# Mutations at the interface of a minibinder and a glutaredoxin domain

## The starting design

The starting design is a 93-residue minibinder directed at a glutaredoxin domain-containing protein from an Actinomycetota bacterium.

Target sequence: MSDVTVYSTRLCPYCFQARRLLRRHGVEWEEHRLSRRSRERLAELSQGGRTFPQVLIDGRSVGGFAELRGLDRDGTLRQMLGRA

Starting binder sequence: SLEEKIRKKFREILESFFEQFKDNARPIFGIPSMSKEEVVDLALENFWKFLELIEEEEEEDEDYFSKEEVEAFKRLFQENKEEIRELFKKYLQ

Predicted starting complex, target first:
Amino acid sequence: MSDVTVYSTRLCPYCFQARRLLRRHGVEWEEHRLSRRSRERLAELSQGGRTFPQVLIDGRSVGGFAELRGLDRDGTLRQMLGRA
Amino acid sequence: SLEEKIRKKFREILESFFEQFKDNARPIFGIPSMSKEEVVDLALENFWKFLELIEEEEEEDEDYFSKEEVEAFKRLFQENKEEIRELFKKYLQ
């Protein structure tokens, strides 16, 4: 239903936690692994994010894991995924 | 050797974790009652919790961590905790 994209990198602890969070919502996502040195490309793809991971929902950047966790904790993520 | 590869991966994930912890710890640094030493202790606690989390998950992605690697990471952390603490303290400067 919702289109979820994750930009990740190698050996990335918070990327792991983001995936786990998304799995708990029963969401599938498209994942693209970038080099850690690709910060400018990451920023272009994620509307300004320069750290890994970066998460987009329906083409809109929600930020990294801290932002994703915040949206989950306040119930906004469920609304964004269309399964309130 | 295998041991050398594991130690290199361990260093890489420590550095990655601390970089990401620092990026996500802005609200923590704004807490008036926490010293730099307390922030480092929190980082160590969160790194251990991360190792426990990846140990609990089945491997679904070949590019991440095997169970043997996670066991080695936990052993290396426990054996080198004070050196790791000093590394994190220096990174905060």
């Amino acid at each position: 239903m919702s289109d979820v994209t994750v930009y990740s990198t190698r050996l990335c602890p918070y990327c792991f936690q983001a995936r786990r969070l998304l799995r708990r919502h029963g969401v599938e996502w498209e994942e693209h692994r970038l080099s850690r040195r690709s910060r400018e490309r990451l920023a272009e793809l994620s509307q300004g994010g320069r750290t890994f991971p970066q998460v987009l929902i329906d083409g809109r950047s929600v930020g990294g894991f801290a932002e994703l966790r915040g949206l989950d904790r306040d119930g906004t993520l469920r609304q964004m995924l269309g399964r309130a | 050797s295998l041991e050398e590869k594991i130690r290199k991966k361990f260093r890489e994930i420590l550095e990655s974790f601390f970089e990401q912890f620092k990026d996500n710890a802005r609200p923590i640094f704004g807490i008036p009652s926490m010293s730099k030493e307390e922030v480092v202790d929190l980082a160590l606690e969160n790194f251990w919790k991360f190792l426990e989390l990846i140990e609990e998950e089945e491997e679904e992605d070949e590019d991440y961590f095997s169970k043997e690697e996670v066991e080695a990471f936990k052993r290396l952390f426990q054996e080198n905790k004070e050196e790791i603490r000093e590394l994190f303290k220096k990174y905060l400067q």

The binder sits on the target through two helices and a loop. Its first helix runs past target L11, P13 and Y14, with polar contacts to target R36 and R39. Its second helix and the following loop cover target F16 and reach target R20.

All structures and binding effects described here are computed, not measured. In each round, a script mutates the baseline, the best design so far.

## Round 1: I54L + Y64H

With I54L + Y64H, predicted binding is unchanged, and the baseline stays. In the second helix, leucine rests on target F16 as isoleucine does, while the loop histidine gives up the tyrosine's contact with that ring. That contact therefore seems dispensable.

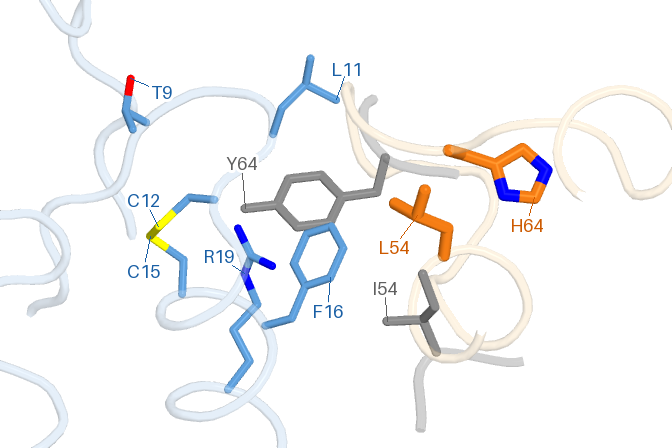
I54L + Y64H near target L11, F16 and R19, with old side chains in gray, new ones in orange and target residues in blue. Dashes in these pictures mark polar contacts in a single prediction; the discussion ignores those that don't recur across predictions.

## Round 2: S16M + F65Y

S16M + F65Y brings a predicted loss. In the baseline, binder S16 hydrogen-bonds to target R36 and the backbone of target L11, against which binder F65 packs. Methionine lacks the hydroxyl for those bonds, and tyrosine adds one to a nonpolar contact. Either could be costly, but the variant cannot be placed reliably.

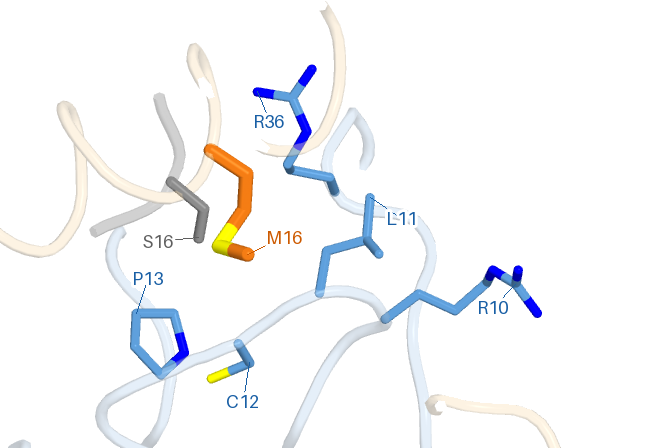
S16M beside target L11, P13 and R36.

## Round 3: S16N + L53Q

S16N + L53Q leaves predicted binding about level, so neither is kept. Asparagine preserves the hydrogen bond to the target L11 backbone and lies against target R36. Glutamine retains the leucine's packing on target F16 and R20 and adds a hydrogen bond to target Q17. Both sites apparently accept a polar amide.

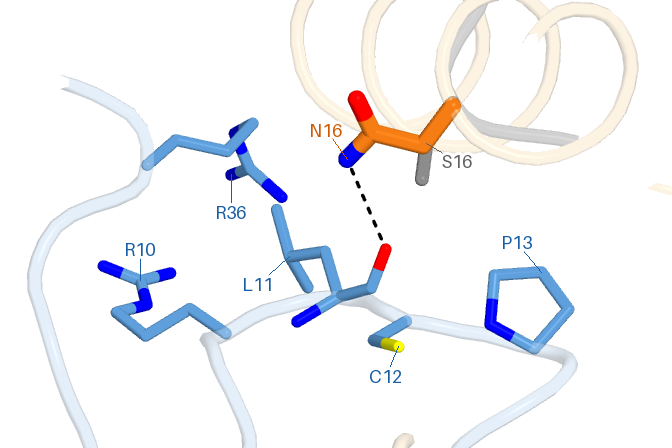
S16N beside target L11, P13 and R36.

## Round 4: L53A + E57Q

Predicted binding is again unchanged with L53A + E57Q. Alanine only grazes target Q17 and R20, giving up the leucine's packing. Glutamine stays on target F16 but lacks the charge for the glutamate's salt bridge to target R20. Binder E56 takes over that bridge, which may offset the losses.

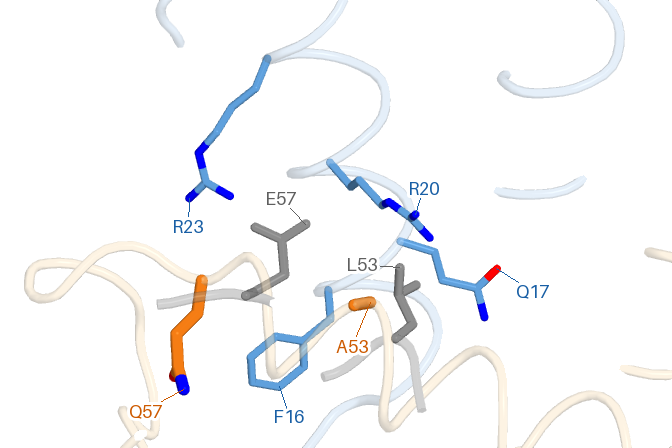
L53A + E57Q facing target F16, Q17, R20 and R23.

## Round 5: F50M + L53F

F50M + L53F yields neither a predicted gain nor a loss, although the binder shifts. Binder position 50 moves from target P13 and F16 to target L11, C12 and P13, while the new phenylalanine at 53 keeps target F16 but leaves R20. The nonpolar patch seems to allow more than one packing arrangement.

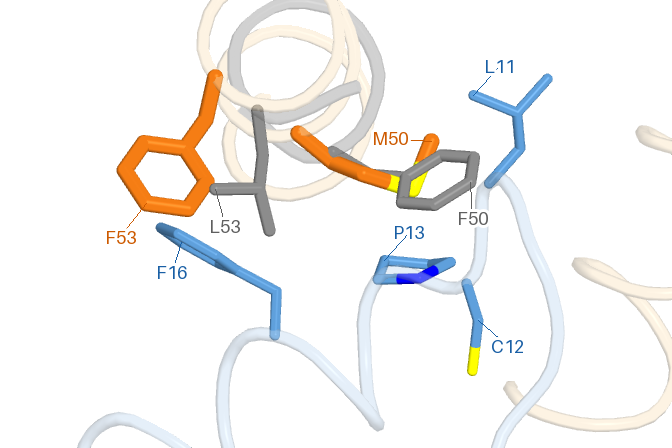
F50M + L53F near target L11, C12, P13 and F16, with the old binder laid onto the new pose.

## Round 6: I13A + I54V

I13A + I54V makes no appreciable difference to predicted binding, and the starting design remains the baseline. Alanine loses the isoleucine's contact with target P13 and merely brushes target L11, while valine still reaches target F16. Smaller nonpolar side chains appear sufficient at both positions.

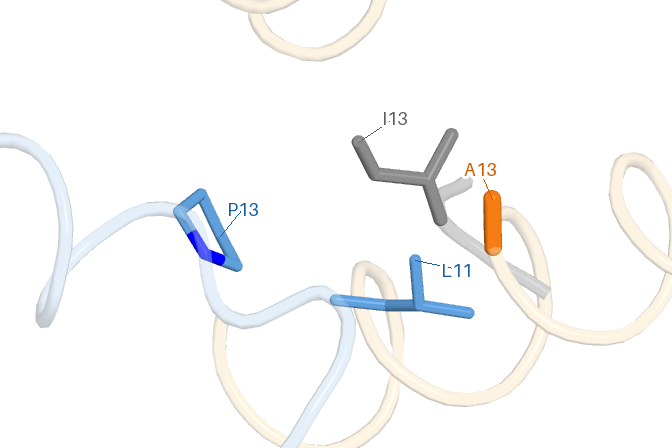
I13A near target L11 and P13.

## Round 7: Q20F + F50V

Q20F + F50V reduces predicted binding. Binder Q20 normally lies against target Y14 and hydrogen-bonds to its backbone, and binder F50 covers target P13 and F16. No dependable structure emerges, but a ring at 20 may crowd the target, and valine at 50 may cover too little.

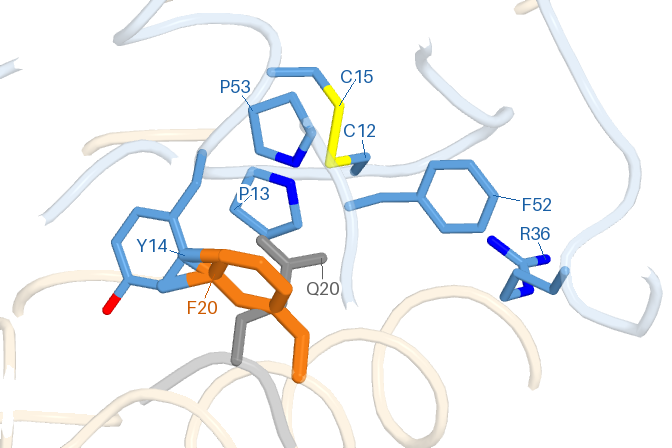
Q20F among target C12, P13, Y14, R36 and F52.

## Round 8: Q20S + K49F

Q20S + K49F improves predicted binding and becomes the baseline. Serine trades the glutamine's contacts with target Y14 for packing on target P13. In the second helix, phenylalanine lies against target Q17, where lysine has no lasting contact. Nearby, binder S16 loses its hydrogen bonds, and binder E19 gains a salt bridge to target R36. A closer fit at 20, added buried surface at 49, or both could explain the result.

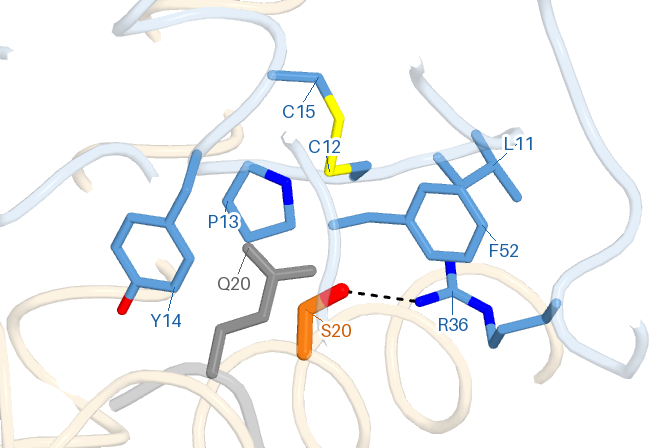
Q20S among target L11, P13, Y14 and R36.

## Round 9: F17W + F49Y

A large predicted loss follows F17W + F49Y. The baseline's phenylalanines at 17 and 49 rest on target P13 and Q17, respectively. Tryptophan's larger ring or tyrosine's hydroxyl may fit poorly, but the variant's placement is too uncertain to tell.

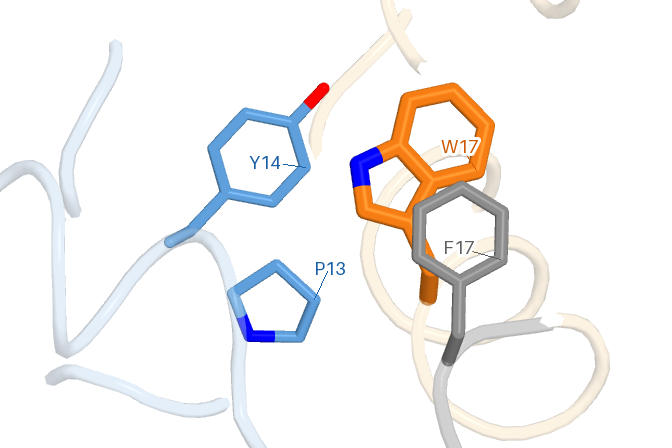
F17W beside target P13 and Y14.

## Round 10: D23Q + F29I

Predicted binding falls with D23Q + F29I. Binder D23 forms a salt bridge with target R39 and touches target T51, whereas binder F29 hardly reaches target Y14. Removing the negative charge is a plausible cause, though the variant's contacts are unresolved and F29I may contribute.

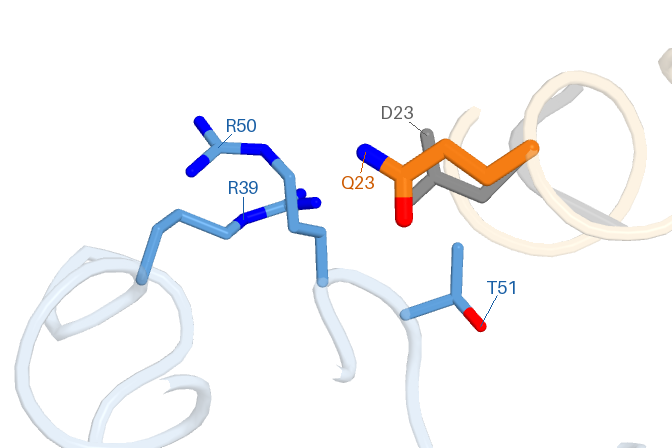
D23Q near target R39, R50 and T51.

## Round 11: S20W + I28A

S20W + I28A sharply reduces predicted binding. Binder S20 sits against target P13, and binder I28 packs on target Y14, F65 and A66 while its backbone hydrogen-bonds to target R69. The variant has no trustworthy placement. Tryptophan may overfill one site while alanine leaves the other uncovered.

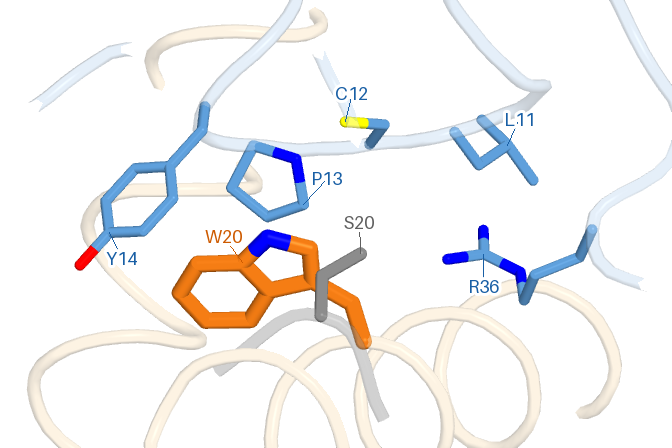
S20W among target L11, P13, Y14 and R36.

## Round 12: F50Y + E56Y

F50Y + E56Y gives a predicted loss. Binder F50 spans target L11, P13 and F16, but tyrosine retains only P13, perhaps because its hydroxyl is unwelcome on a nonpolar surface. At binder position 56, a salt bridge to target R20 gives way to a glancing contact with target F16. Binder F49 also leaves target Q17.

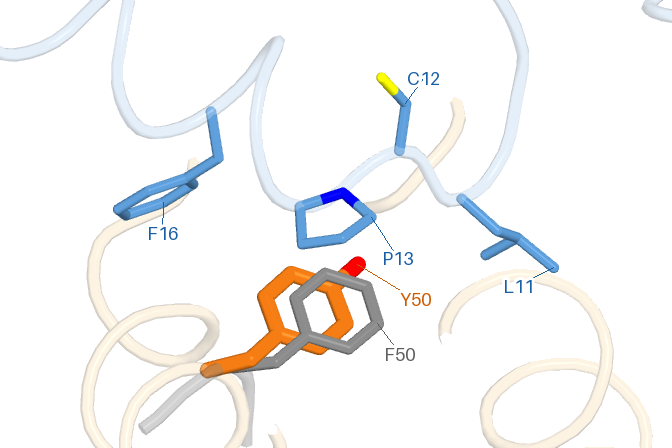
F50Y facing target L11, C12, P13 and F16.

## Round 13: P27K + N46Q

Predicted binding is improved by P27K + N46Q, and both are carried forward. Proline in the first helix scarcely meets target A66, whereas the long, positive lysine forms a salt bridge with target E67. Binder position 46 only skims target Y14 before and after. The new charge pair is the likelier explanation, though neither mutation is tested alone.

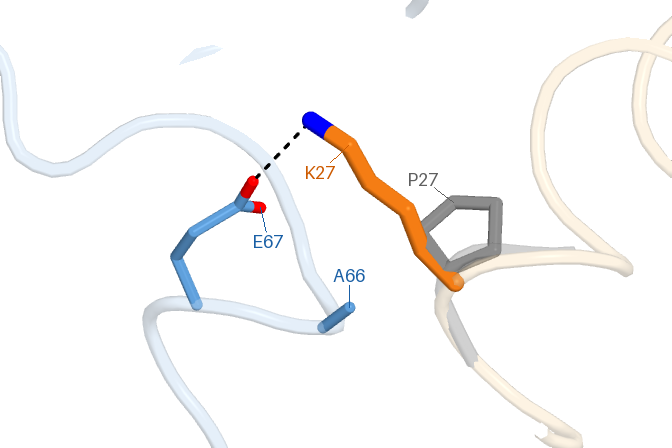
P27K near target A66 and E67.

## Round 14: S20F + L53F

With S20F + L53F, predicted binding is greatly reduced. In this baseline, binder S20 packs on target P13 and Y14 and hydrogen-bonds to target R36. Phenylalanine loses that bond and presses among target T9, L11, C12, P13, R36 and F52. Binder position 53 keeps its partners, target F16, Q17 and R20. Since L53F is tolerated in round 5, the ring at 20 is the stronger suspect, its broad contact probably reflecting crowding.

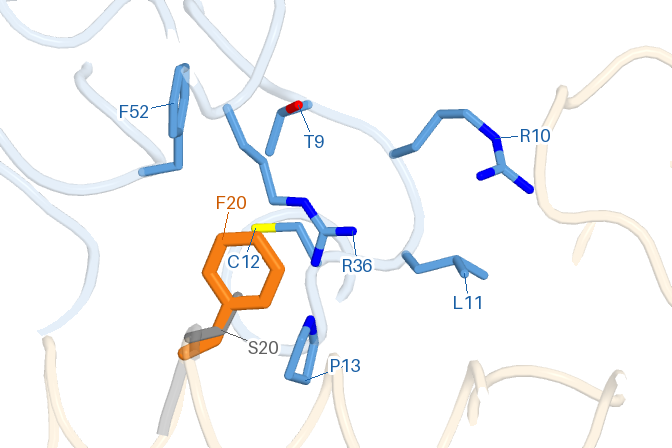
S20F among target T9, L11, C12, P13, R36 and F52.

## Round 15: I13E + E62S

I13E + E62S produces a steep predicted loss. Binder I13 packs on target L11, and binder E62, in the loop, forms a salt bridge with target R33. The new arrangement is uncertain. Given that alanine is tolerated at 13, a charge beside the target leucine seems more troublesome than lost bulk, and the missing salt bridge may also matter.

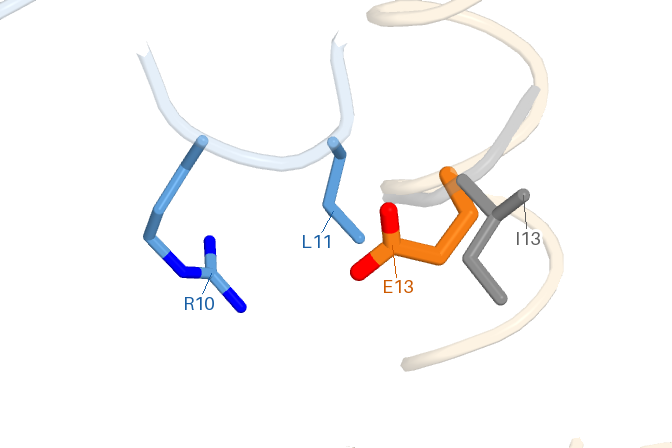
I13E near target R10 and L11, with the variant laid onto the earlier design's pose.

## Round 16: F17I + F29L

Predicted binding drops heavily with F17I + F29L. Binder F17 rests on target P13, while binder F29 is marginal to target Y14. Both replacements remain nonpolar, so shape may matter, possibly within the binder's own fold. No reliable complex is available to settle this.

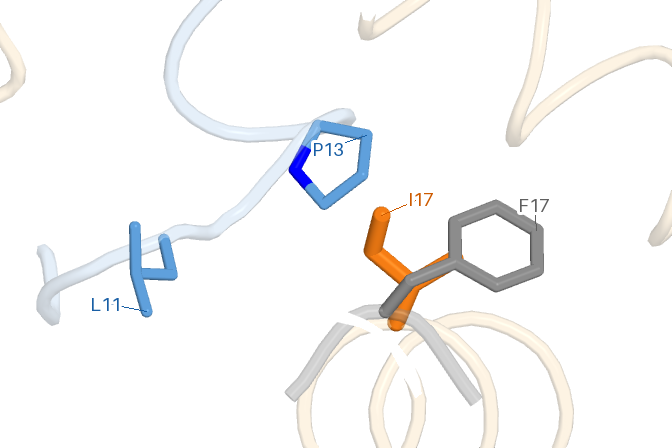
F17I beside target L11 and P13.

## Round 17: K8R + A43M

K8R + A43M gives a predicted gain and becomes the baseline. Neither position, in the first and second helix respectively, holds a steady contact with the target before or after, and binder F17 loses its packing on target P13. The contacts do not explain the gain.

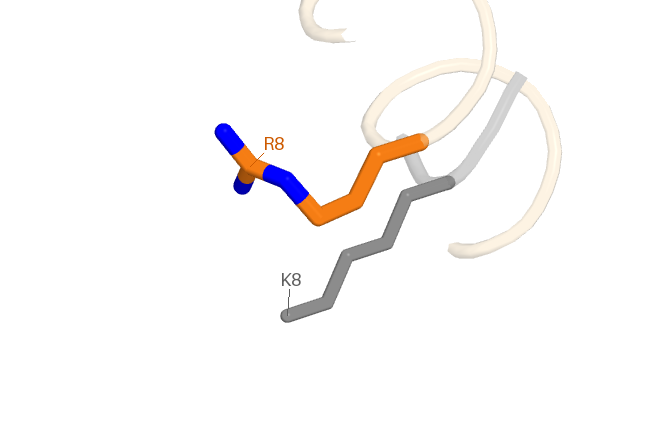
K8R, with no target residue close enough to be drawn.

## Round 18: K27Y + F65K

K27Y + F65K causes a large predicted loss. Tyrosine forfeits the lysine's salt bridge to target E67 and only grazes target A66. The new loop lysine abandons the phenylalanine's packing on target L11, and its charge may be repelled by the target's arginines. Binder Y64 picks up target L11, but binder I54 loses target F16.

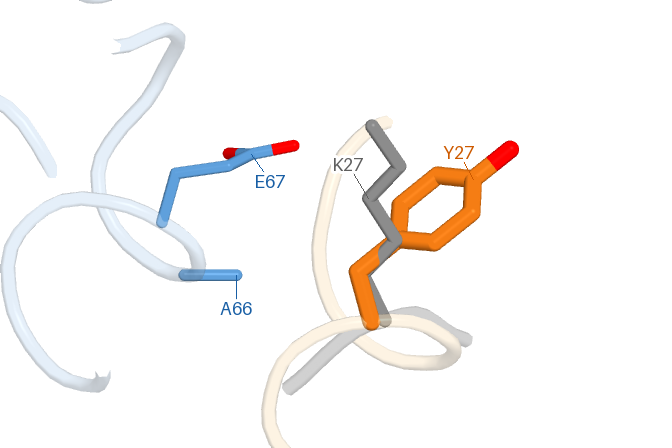
K27Y near target A66 and E67.

## The final design

The best design comes from round 17 and carries K8R + Q20S + P27K + A43M + N46Q + K49F. Its predicted binding is greatly improved over the start, and its interface is modelled with confidence.

Final binder sequence: SLEEKIRRKFREILESFFESFKDNARKIFGIPSMSKEEVVDLMLEQFWFFLELIEEEEEEDEDYFSKEEVEAFKRLFQENKEEIRELFKKYLQ

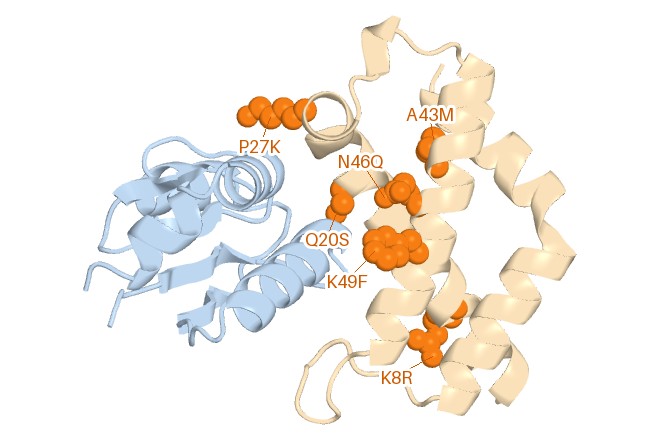
The whole final complex, with the target in pale blue, the binder in pale orange and side chains that differ from the start as orange spheres.

## What this target wants from a binder

The predictions favor nonpolar cover over target L11, P13 and F16, supplied by binder F50 with I13, L53, I54 and F65. Binder I28 covers target Y14, F65 and A66, and binder F49 rests on target Q17. Binder positions 53 and 54 accept several substitutions, and 16 accepts serine or asparagine. Position 20 appears best suited to a small polar side chain.

Around this core, the predictions favor complementary charges. Binder E12, D23 and E56 pair with target R10, R39 and R20, respectively, and the binder's acidic loop, D61 to D63, meets target R33. Binder K27 answers target E67.

Aromatic rings at binder position 20 are the clearest thing to avoid. Replacing binder F17 or F65, placing a charge at 13 or tyrosine at 50, and removing the charges at 23, 27, 56 or 62 also accompany predicted losses. Because every mutation comes paired with another, these preferences remain inferences.